The target was a ClpX-type ZB domain-containing protein from Streptosporangiaceae, possibly a single domain of it. Its site comprised two helical stretches, the long loop between them, and a short loop near the amino terminus.

Target sequence: MPDWKDKLRCSFCHKKSSDVSKLIAGPGVHICDQCVTLCNDILEGEKLATSTEPRLPAWETMSEDQILDHLPKIAAVQAQIDDNLRDWVTALRERNVSWERIGASLNVTRQSAWERFKE

The starting design, a 68-residue minibinder: SPESLRELLRRFRRELEEARSAGKLDEKAYRLFSKVLDRLEEMSDSTDNPTLHMMALQIYNNFRSVVA

Co-folded model of the target and the binder:
Amino acid sequence: MPDWKDKLRCSFCHKKSSDVSKLIAGPGVHICDQCVTLCNDILEGEKLATSTEPRLPAWETMSEDQILDHLPKIAAVQAQIDDNLRDWVTALRERNVSWERIGASLNVTRQSAWERFKE
Amino acid sequence: SPESLRELLRRFRRELEEARSAGKLDEKAYRLFSKVLDRLEEMSDSTDNPTLHMMALQIYNNFRSVVA
Repeated sequence: MPDWKDKLRCSFCHKKSSDVSKLIAGPGVHICDQCVTLCNDILEGEKLATSTEPRLPAWETMSEDQILDHLPKIAAVQAQIDDNLRDWVTALRERNVSWERIGASLNVTRQSAWERFKE
Repeated sequence: SPESLRELLRRFRRELEEARSAGKLDEKAYRLFSKVLDRLEEMSDSTDNPTLHMMALQIYNNFRSVVA
């Protein structure tokens, strides 16, 4: 069976865990040390900026082909978040928390919660 | 046609050096943007990553605001 460490990637740059110094966990996502440094650089540069302007959505400067190339990356992060959410729901079910309470927490019906998370 | 990440980084580097020569950047700002460019260039070697492209655009926009 593959080592769990081989499956982990930075959710920002997609580098493997073995190719970075550290991965930091969030809810179903990870960020590597290199991306944390870039985030700090962005924030530092914003302190130097003389104005705050609204950011356009990322796709406004992209071709159709570039947008299509991004979809699998976005979908991969979505799948990781979904898997993590399922783990949390499973932990609640092991404590006998009802589908009604799970659904209420997610602002959906009991039936919708059961259909999404049943195995 | 859309600019690739590597093309953006090359243009950003060129504009950075021009702005320094024109006296539009103090030394601290120049060092920040130069270091960030070095990091982005190193990280972009192994992958054409859309997230790195978006982050590069954010940093470039900060630079443009400083030299405007």

At the outset, the binder's second and third helices lay against the target helix bearing Leu38, Asp41, Ile42, Glu44 and Leu48. Every structure and binding effect described here was predicted by computation, not measured.

The first candidate, V36H+H53Y+S65R, had a positive predicted effect and became the incumbent, the design on which further mutations were made. In helix 2, His36 kept valine's packing on target Asp41 and added a hydrogen bond to target Glu44, which also gained a salt bridge from binder Lys35. In helix 3, Arg65 exchanged serine's hydrogen bonds with target Thr50 for bonding to Ser51, while binder Tyr53 found no steady partner. No single mutation could be credited.

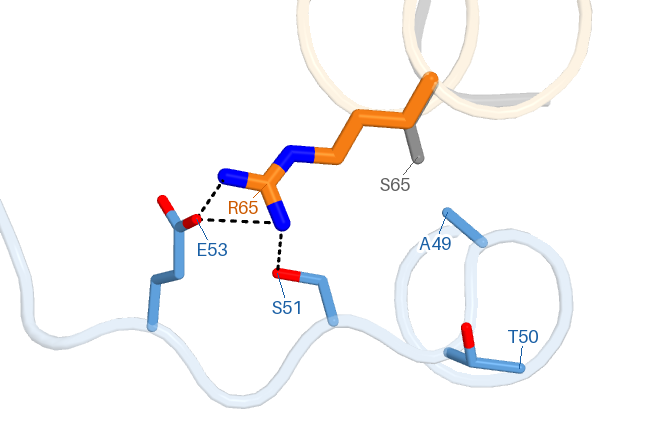
S65R beside target Ala49, Thr50, Ser51 and Glu53, with the old side chain gray, the new one orange and target residues blue. Throughout, dashed lines are the polar contacts of just the one model drawn; only those that persist from model to model count as bonds in the text.

M55L+V66A was more likely to bind, by the model, and was carried forward. Both helix 3 positions gave up some packing: Leu55 kept target Phe12 and Leu38 but left Ile42, and Ala66 kept target Leu48 but left Ala49. The gain may have arisen elsewhere, as binder Tyr53 now hydrogen-bonded to target Thr61 and lay against Met62, and binder Leu57 reached target Ala58.

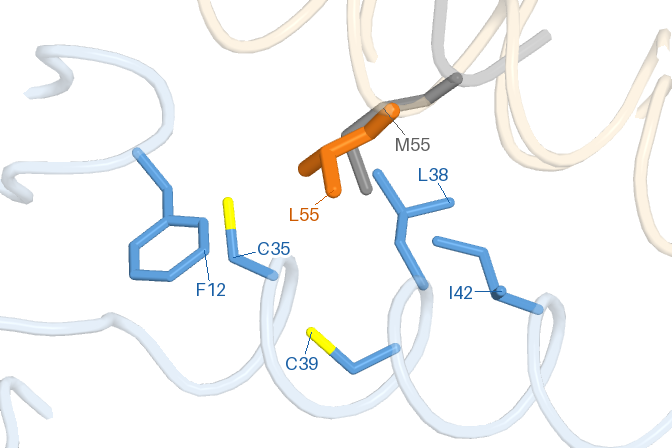
M55L among target Phe12, Leu38 and Ile42.

For K35Y+H36G the predicted effect was negative, and the incumbent stayed. Tyrosine lost the salt bridge to target Glu44, glycine lost the hydrogen bond to it, and the binder shifted. Helix 2 probably complemented this acidic patch less well as a result.

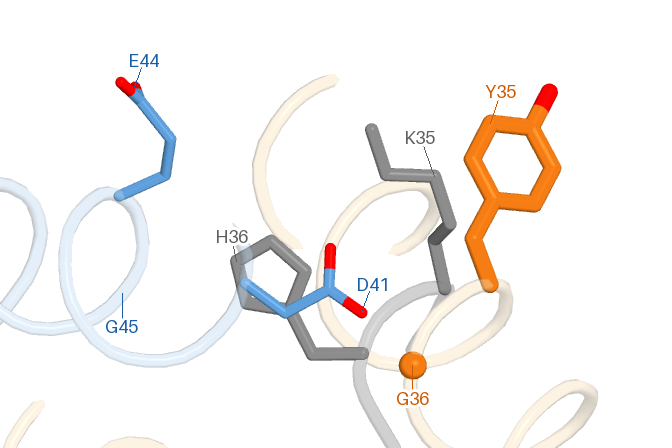
K35Y+H36G near target Asp41, Glu44 and Gly45.

L32M+L40K+N61K made binding far less likely, by the model. Met32 retained leucine's packing on target Glu44 and Leu48, and Lys40 gained a salt bridge to target Asp41, but Lys61 lost asparagine's hold on target Arg55 and Leu56, and the pose moved. Both the lost loop contact and a charge placed against the target's nonpolar Leu38 were plausible costs.

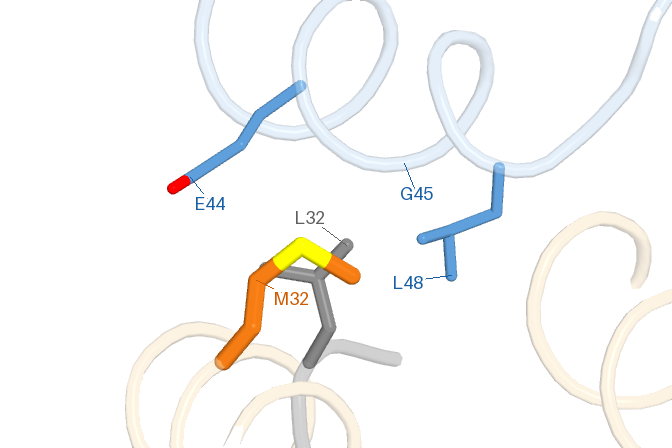
L32M beside target Glu44, Gly45 and Leu48.

S4T+H36K+R65M had a strongly negative predicted effect. Arginine had hydrogen-bonded to the backbone of target Ser51 and Glu53; methionine, whose side chain has no donor, made no lasting contact. Lys36 left target Glu44 for the backbone of Asp41, binder Thr4 had no steady partner, and the repositioned binder lost packing on target Leu48.

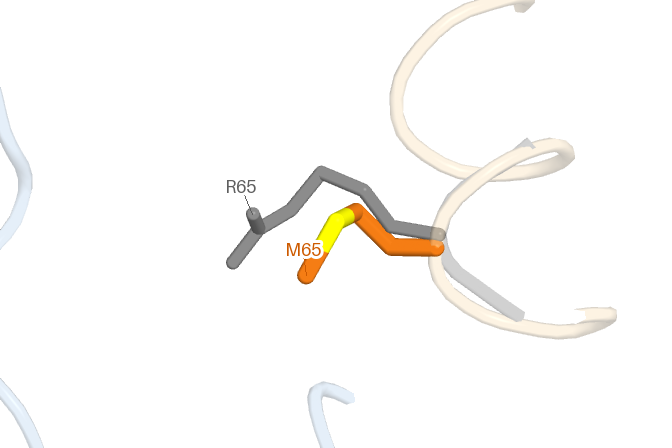
R65M, with the old binder laid onto the new pose and no target residue near enough to draw.

By the model, N61E+R65S+A66V was less likely to bind. Glu61 lost the bond to the backbone of target Leu56, perhaps because a carboxylate cannot donate as an amide does. Ser65 bonded to target Thr50 but lacked arginine's reach along the loop, while Val66 simply kept the contact with target Leu48.

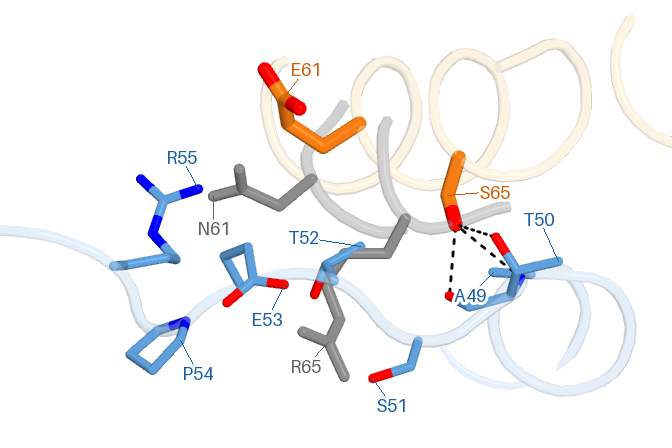
N61E+R65S along the target loop from Ala49 to Arg55.

The single mutation A68Q had a negative predicted effect. The binder's terminal alanine had rested on target Glu53, whereas glutamine settled nowhere. Binder Tyr53 and Leu57 also lost their contacts with target Thr61, Met62 and Ala58, a distant change that the local contacts did not explain.

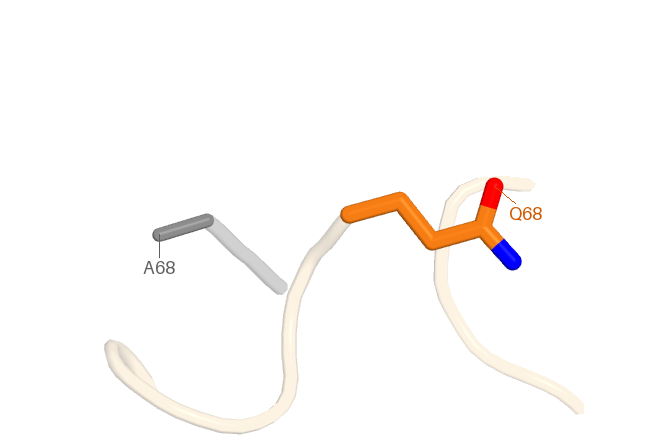
A68Q, with the old binder laid onto the new pose and no target residue within drawing range.

With P2V+F33W+N62K, the model made binding far less likely. No reliable placement emerged, so only the old contacts could be read. Binder Pro2 had been free, Phe33 had packed against target Leu48, and Asn62 had fitted against target Gly45, Glu46 and Ala49 while hydrogen-bonding to Arg55 and the Ile42 backbone. Larger side chains may not have fitted at 33 or 62.

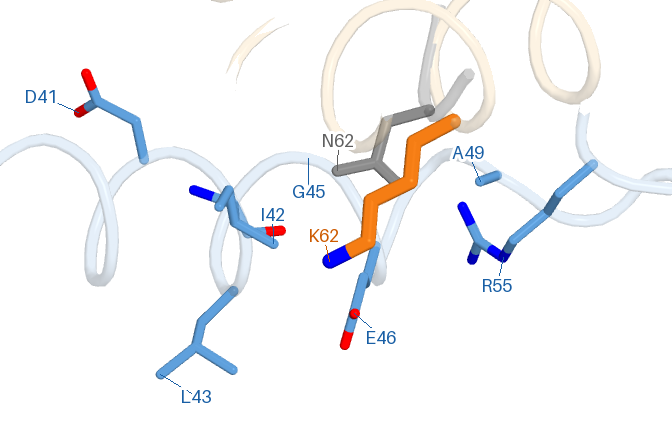
N62K laid onto the earlier design's pose, near target Ile42, Gly45, Glu46 and Arg55.

The predicted effect of S4V+R65Y+A68I was negative. Tyr65 lay along target Ala49, Ser51 and Glu53 without arginine's hydrogen bonds, suggesting that packing alone served this loop poorly. Val4 gained contact with target Gln66, but Ile68 left target Glu53, and binder Asn61 disengaged from the loop.

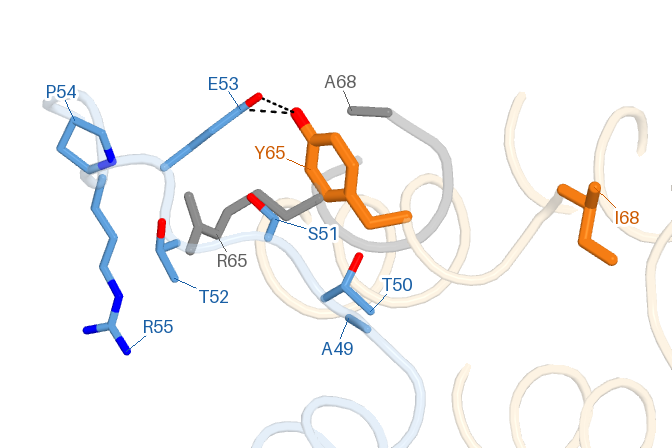
R65Y+A68I beside target Ala49, Ser51, Glu53 and Arg55.

L32H+N61Q was less likely to bind, by the model. His32 preserved leucine's packing and added a hydrogen bond to target Glu44, but Gln61 only grazed target Arg55 and Thr61, without the bond to Leu56. Binder Tyr53 also let go of target Thr61 and Met62, and these losses may have outweighed the new bond.

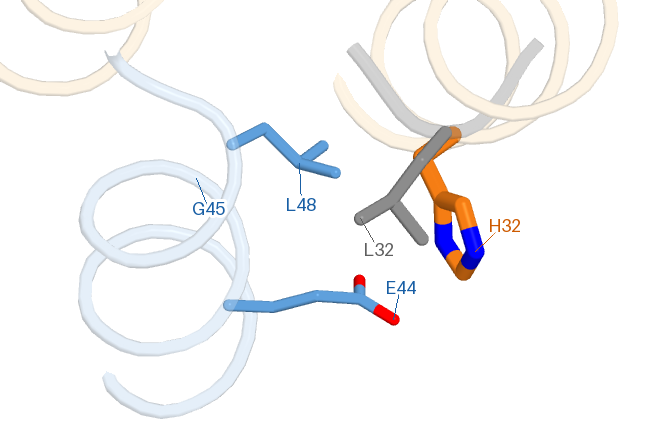
L32H against target Glu44, Gly45 and Leu48.

On its own, H36A had a negative predicted effect. Alanine still touched target Asp41, but target Glu44 lost both the histidine's hydrogen bond and the salt bridge from binder Lys35. This isolated a preference for histidine over alanine, plausibly because a larger, polar side chain better suited the acidic surface.

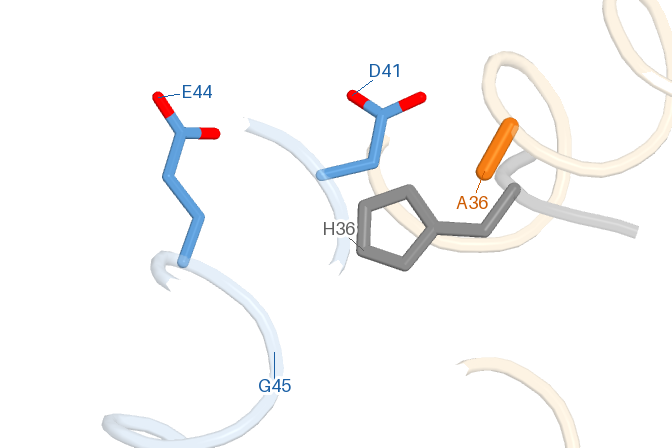
H36A beside target Asp41, Glu44 and Gly45.

T47S+T51G+L57F had a positive predicted effect and replaced the incumbent. Phe57, in helix 3, covered the same target residues as leucine had, Leu56, Pro57 and Ala58, perhaps more fully with its broad ring. Gly51 surrendered most of threonine's contact with target Phe12, and binder loop position 47 remained unengaged. The contacts did not reveal which mutation helped.

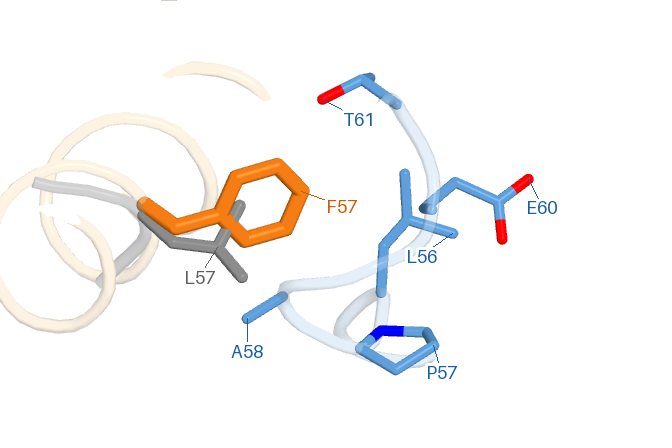
L57F over target Leu56, Pro57 and Ala58.

S1F+G51L lowered the modelled likelihood of binding. Phe1 found no stable partner. Leu51 reached target Cys13, His14, Lys73 and Val77, well beyond glycine's range, but binder Phe57 lost target Leu56 and Pro57, and binder Tyr53 lost its bond to target Thr61. Bulk near the start of helix 3 may have disturbed its seating farther along.

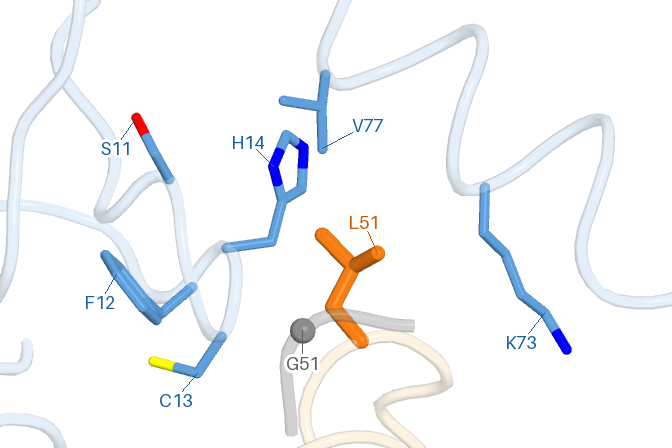
G51L among target Cys13, His14, Lys73 and Val77.

S4A+N61Q was more likely to bind, by the model, and both mutations were kept. Ala4, in helix 1, stayed against target Gln66 without serine's hydrogen bond. Gln61 preserved asparagine's packing on target Arg55 and its bond to the Leu56 backbone, unlike its behavior alongside L32H. Its fit apparently depended on the surrounding sequence, though no new contact explained the gain.

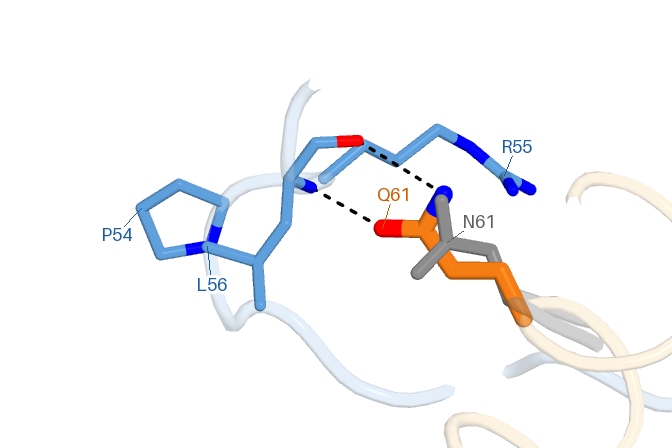
N61Q beside target Pro54, Arg55 and Leu56.

For A4S+F57L+R65A, the predicted effect was negative. Ser4 recovered its hydrogen bond to target Gln66, but Leu57 only brushed target Ala58 and Thr61. Ala65 retained just target Ala49 and a backbone bond with Thr50, and binder Gln61 lost its loop contacts. Helix 3 thus held less of the long target loop, the probable cost.

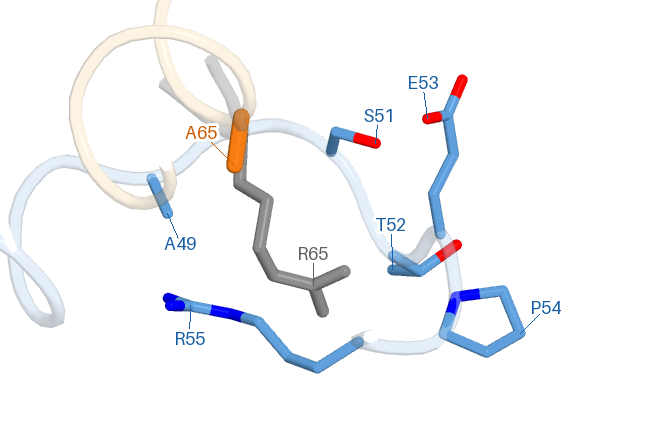
R65A near target Ala49, Ser51, Glu53 and Arg55.

H36N+P50S left the predicted likelihood of binding about unchanged and was not adopted. Asn36 stayed on target Asp41, but target Glu44 lost its bonds to binder positions 35 and 36. Ser50 replaced proline's packing on target His14 and Lys73 with a hydrogen bond to Lys73. Either that bond compensated, or the Glu44 bonds were dispensable with asparagine present.

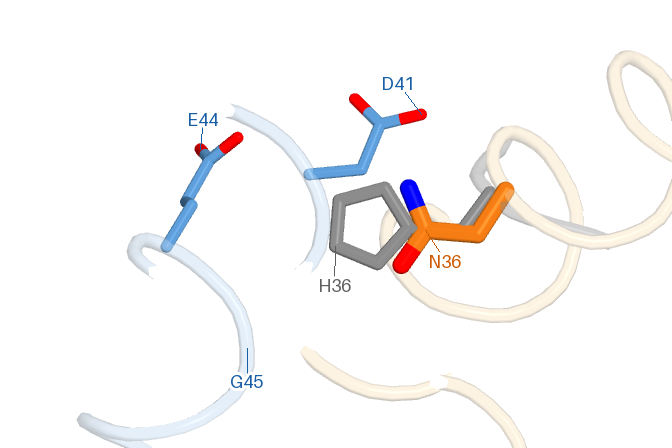
H36N beside target Asp41, Glu44 and Gly45.

The model rated S1W+P50L less likely to bind. Trp1 reached target Met62, where serine had made only glancing contacts nearby, and Leu50 traded target His14 and Lys73 for His70. Binder Ala4 lost target Gln66, and binder Asn62 lost target Ala49, so the added bulk seemed merely to redistribute the packing.

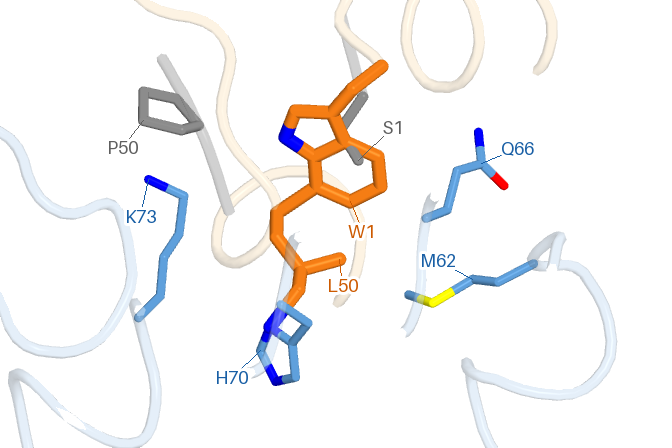
S1W+P50L near target Met62, Gln66, His70 and Lys73, with the old binder laid onto the new pose.

L32A+N62P+A68E had a large negative predicted effect. Ala32 gave up most of leucine's packing on target Glu44 and Leu48. Pro62, a residue that distorts helices, lost the hydrogen bonds to target Ile42 and Arg55, and Glu68 brought a like charge near target Glu53. Any of these could have contributed.

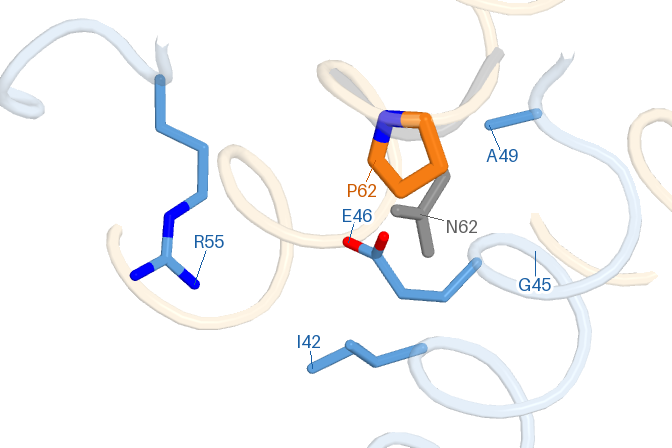
N62P among target Ile42, Gly45, Glu46, Ala49 and Arg55.

E3S had a positive predicted effect and was retained. Like glutamate, serine only skimmed target Gln66, but its neighbors engaged: binder Ser1 hydrogen-bonded to target Asp69, the binder's Pro2 backbone to target Gln66, and binder Ala4 packed against target Met62. Removing a negative charge may have let the amino terminus approach this acidic target helix.

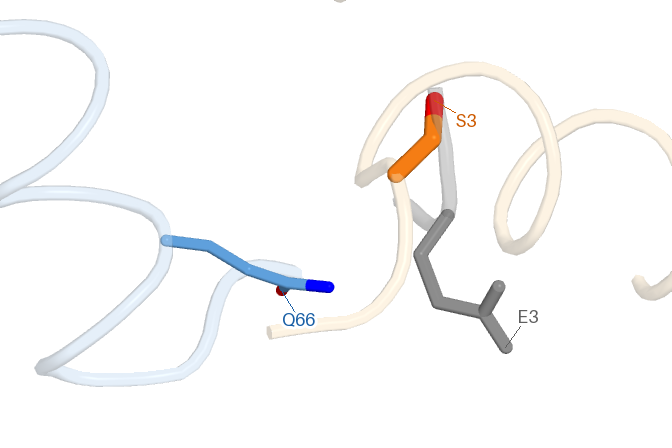
E3S beside target Gln66.

That candidate was the best overall, and by the model it was far more likely to bind than the starting design, with a confidently predicted interface. It carried E3S+S4A+V36H+T47S+T51G+H53Y+M55L+L57F+N61Q+S65R+V66A.

Final sequence: SPSALRELLRRFRRELEEARSAGKLDEKAYRLFSKHLDRLEEMSDSSDNPGLYMLAFQIYQNFRRAVA

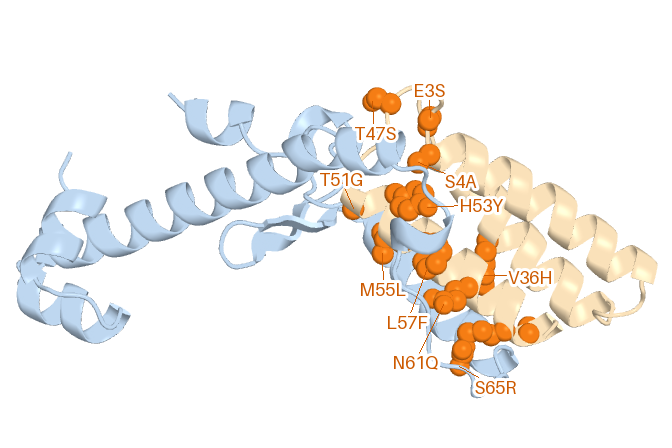
The whole final complex, with the target pale blue, the binder pale orange and side chains that differ from the start as orange spheres.

The predictions favored a nonpolar center, with binder Leu40, Met43, Leu55 and Ile59 covering the patch formed by target Phe12, Leu38 and Ile42, and binder Leu32, Phe33 and Ala66 around target Leu48. Beside it, target Asp41 and Glu44 were met by basic and polar binder residues: Lys35, Arg39 and a mid-sized side chain at 36, histidine or perhaps asparagine.

Along the long target loop and its flanks, the favored designs supplied aromatic rings at binder 53 and 57, amides at 61 and 62, and arginine at 65, with much of the hydrogen bonding directed at the target's backbone. Small, uncharged residues suited binder positions 3, 4, 51 and 68. Alanine at 36 and glutamine at 68 were each disfavored alone. On the less certain evidence of combined mutations, the predictions also argued against lysine at 40, bulk at 51, lysine or proline at 62, and any tested replacement of Arg65.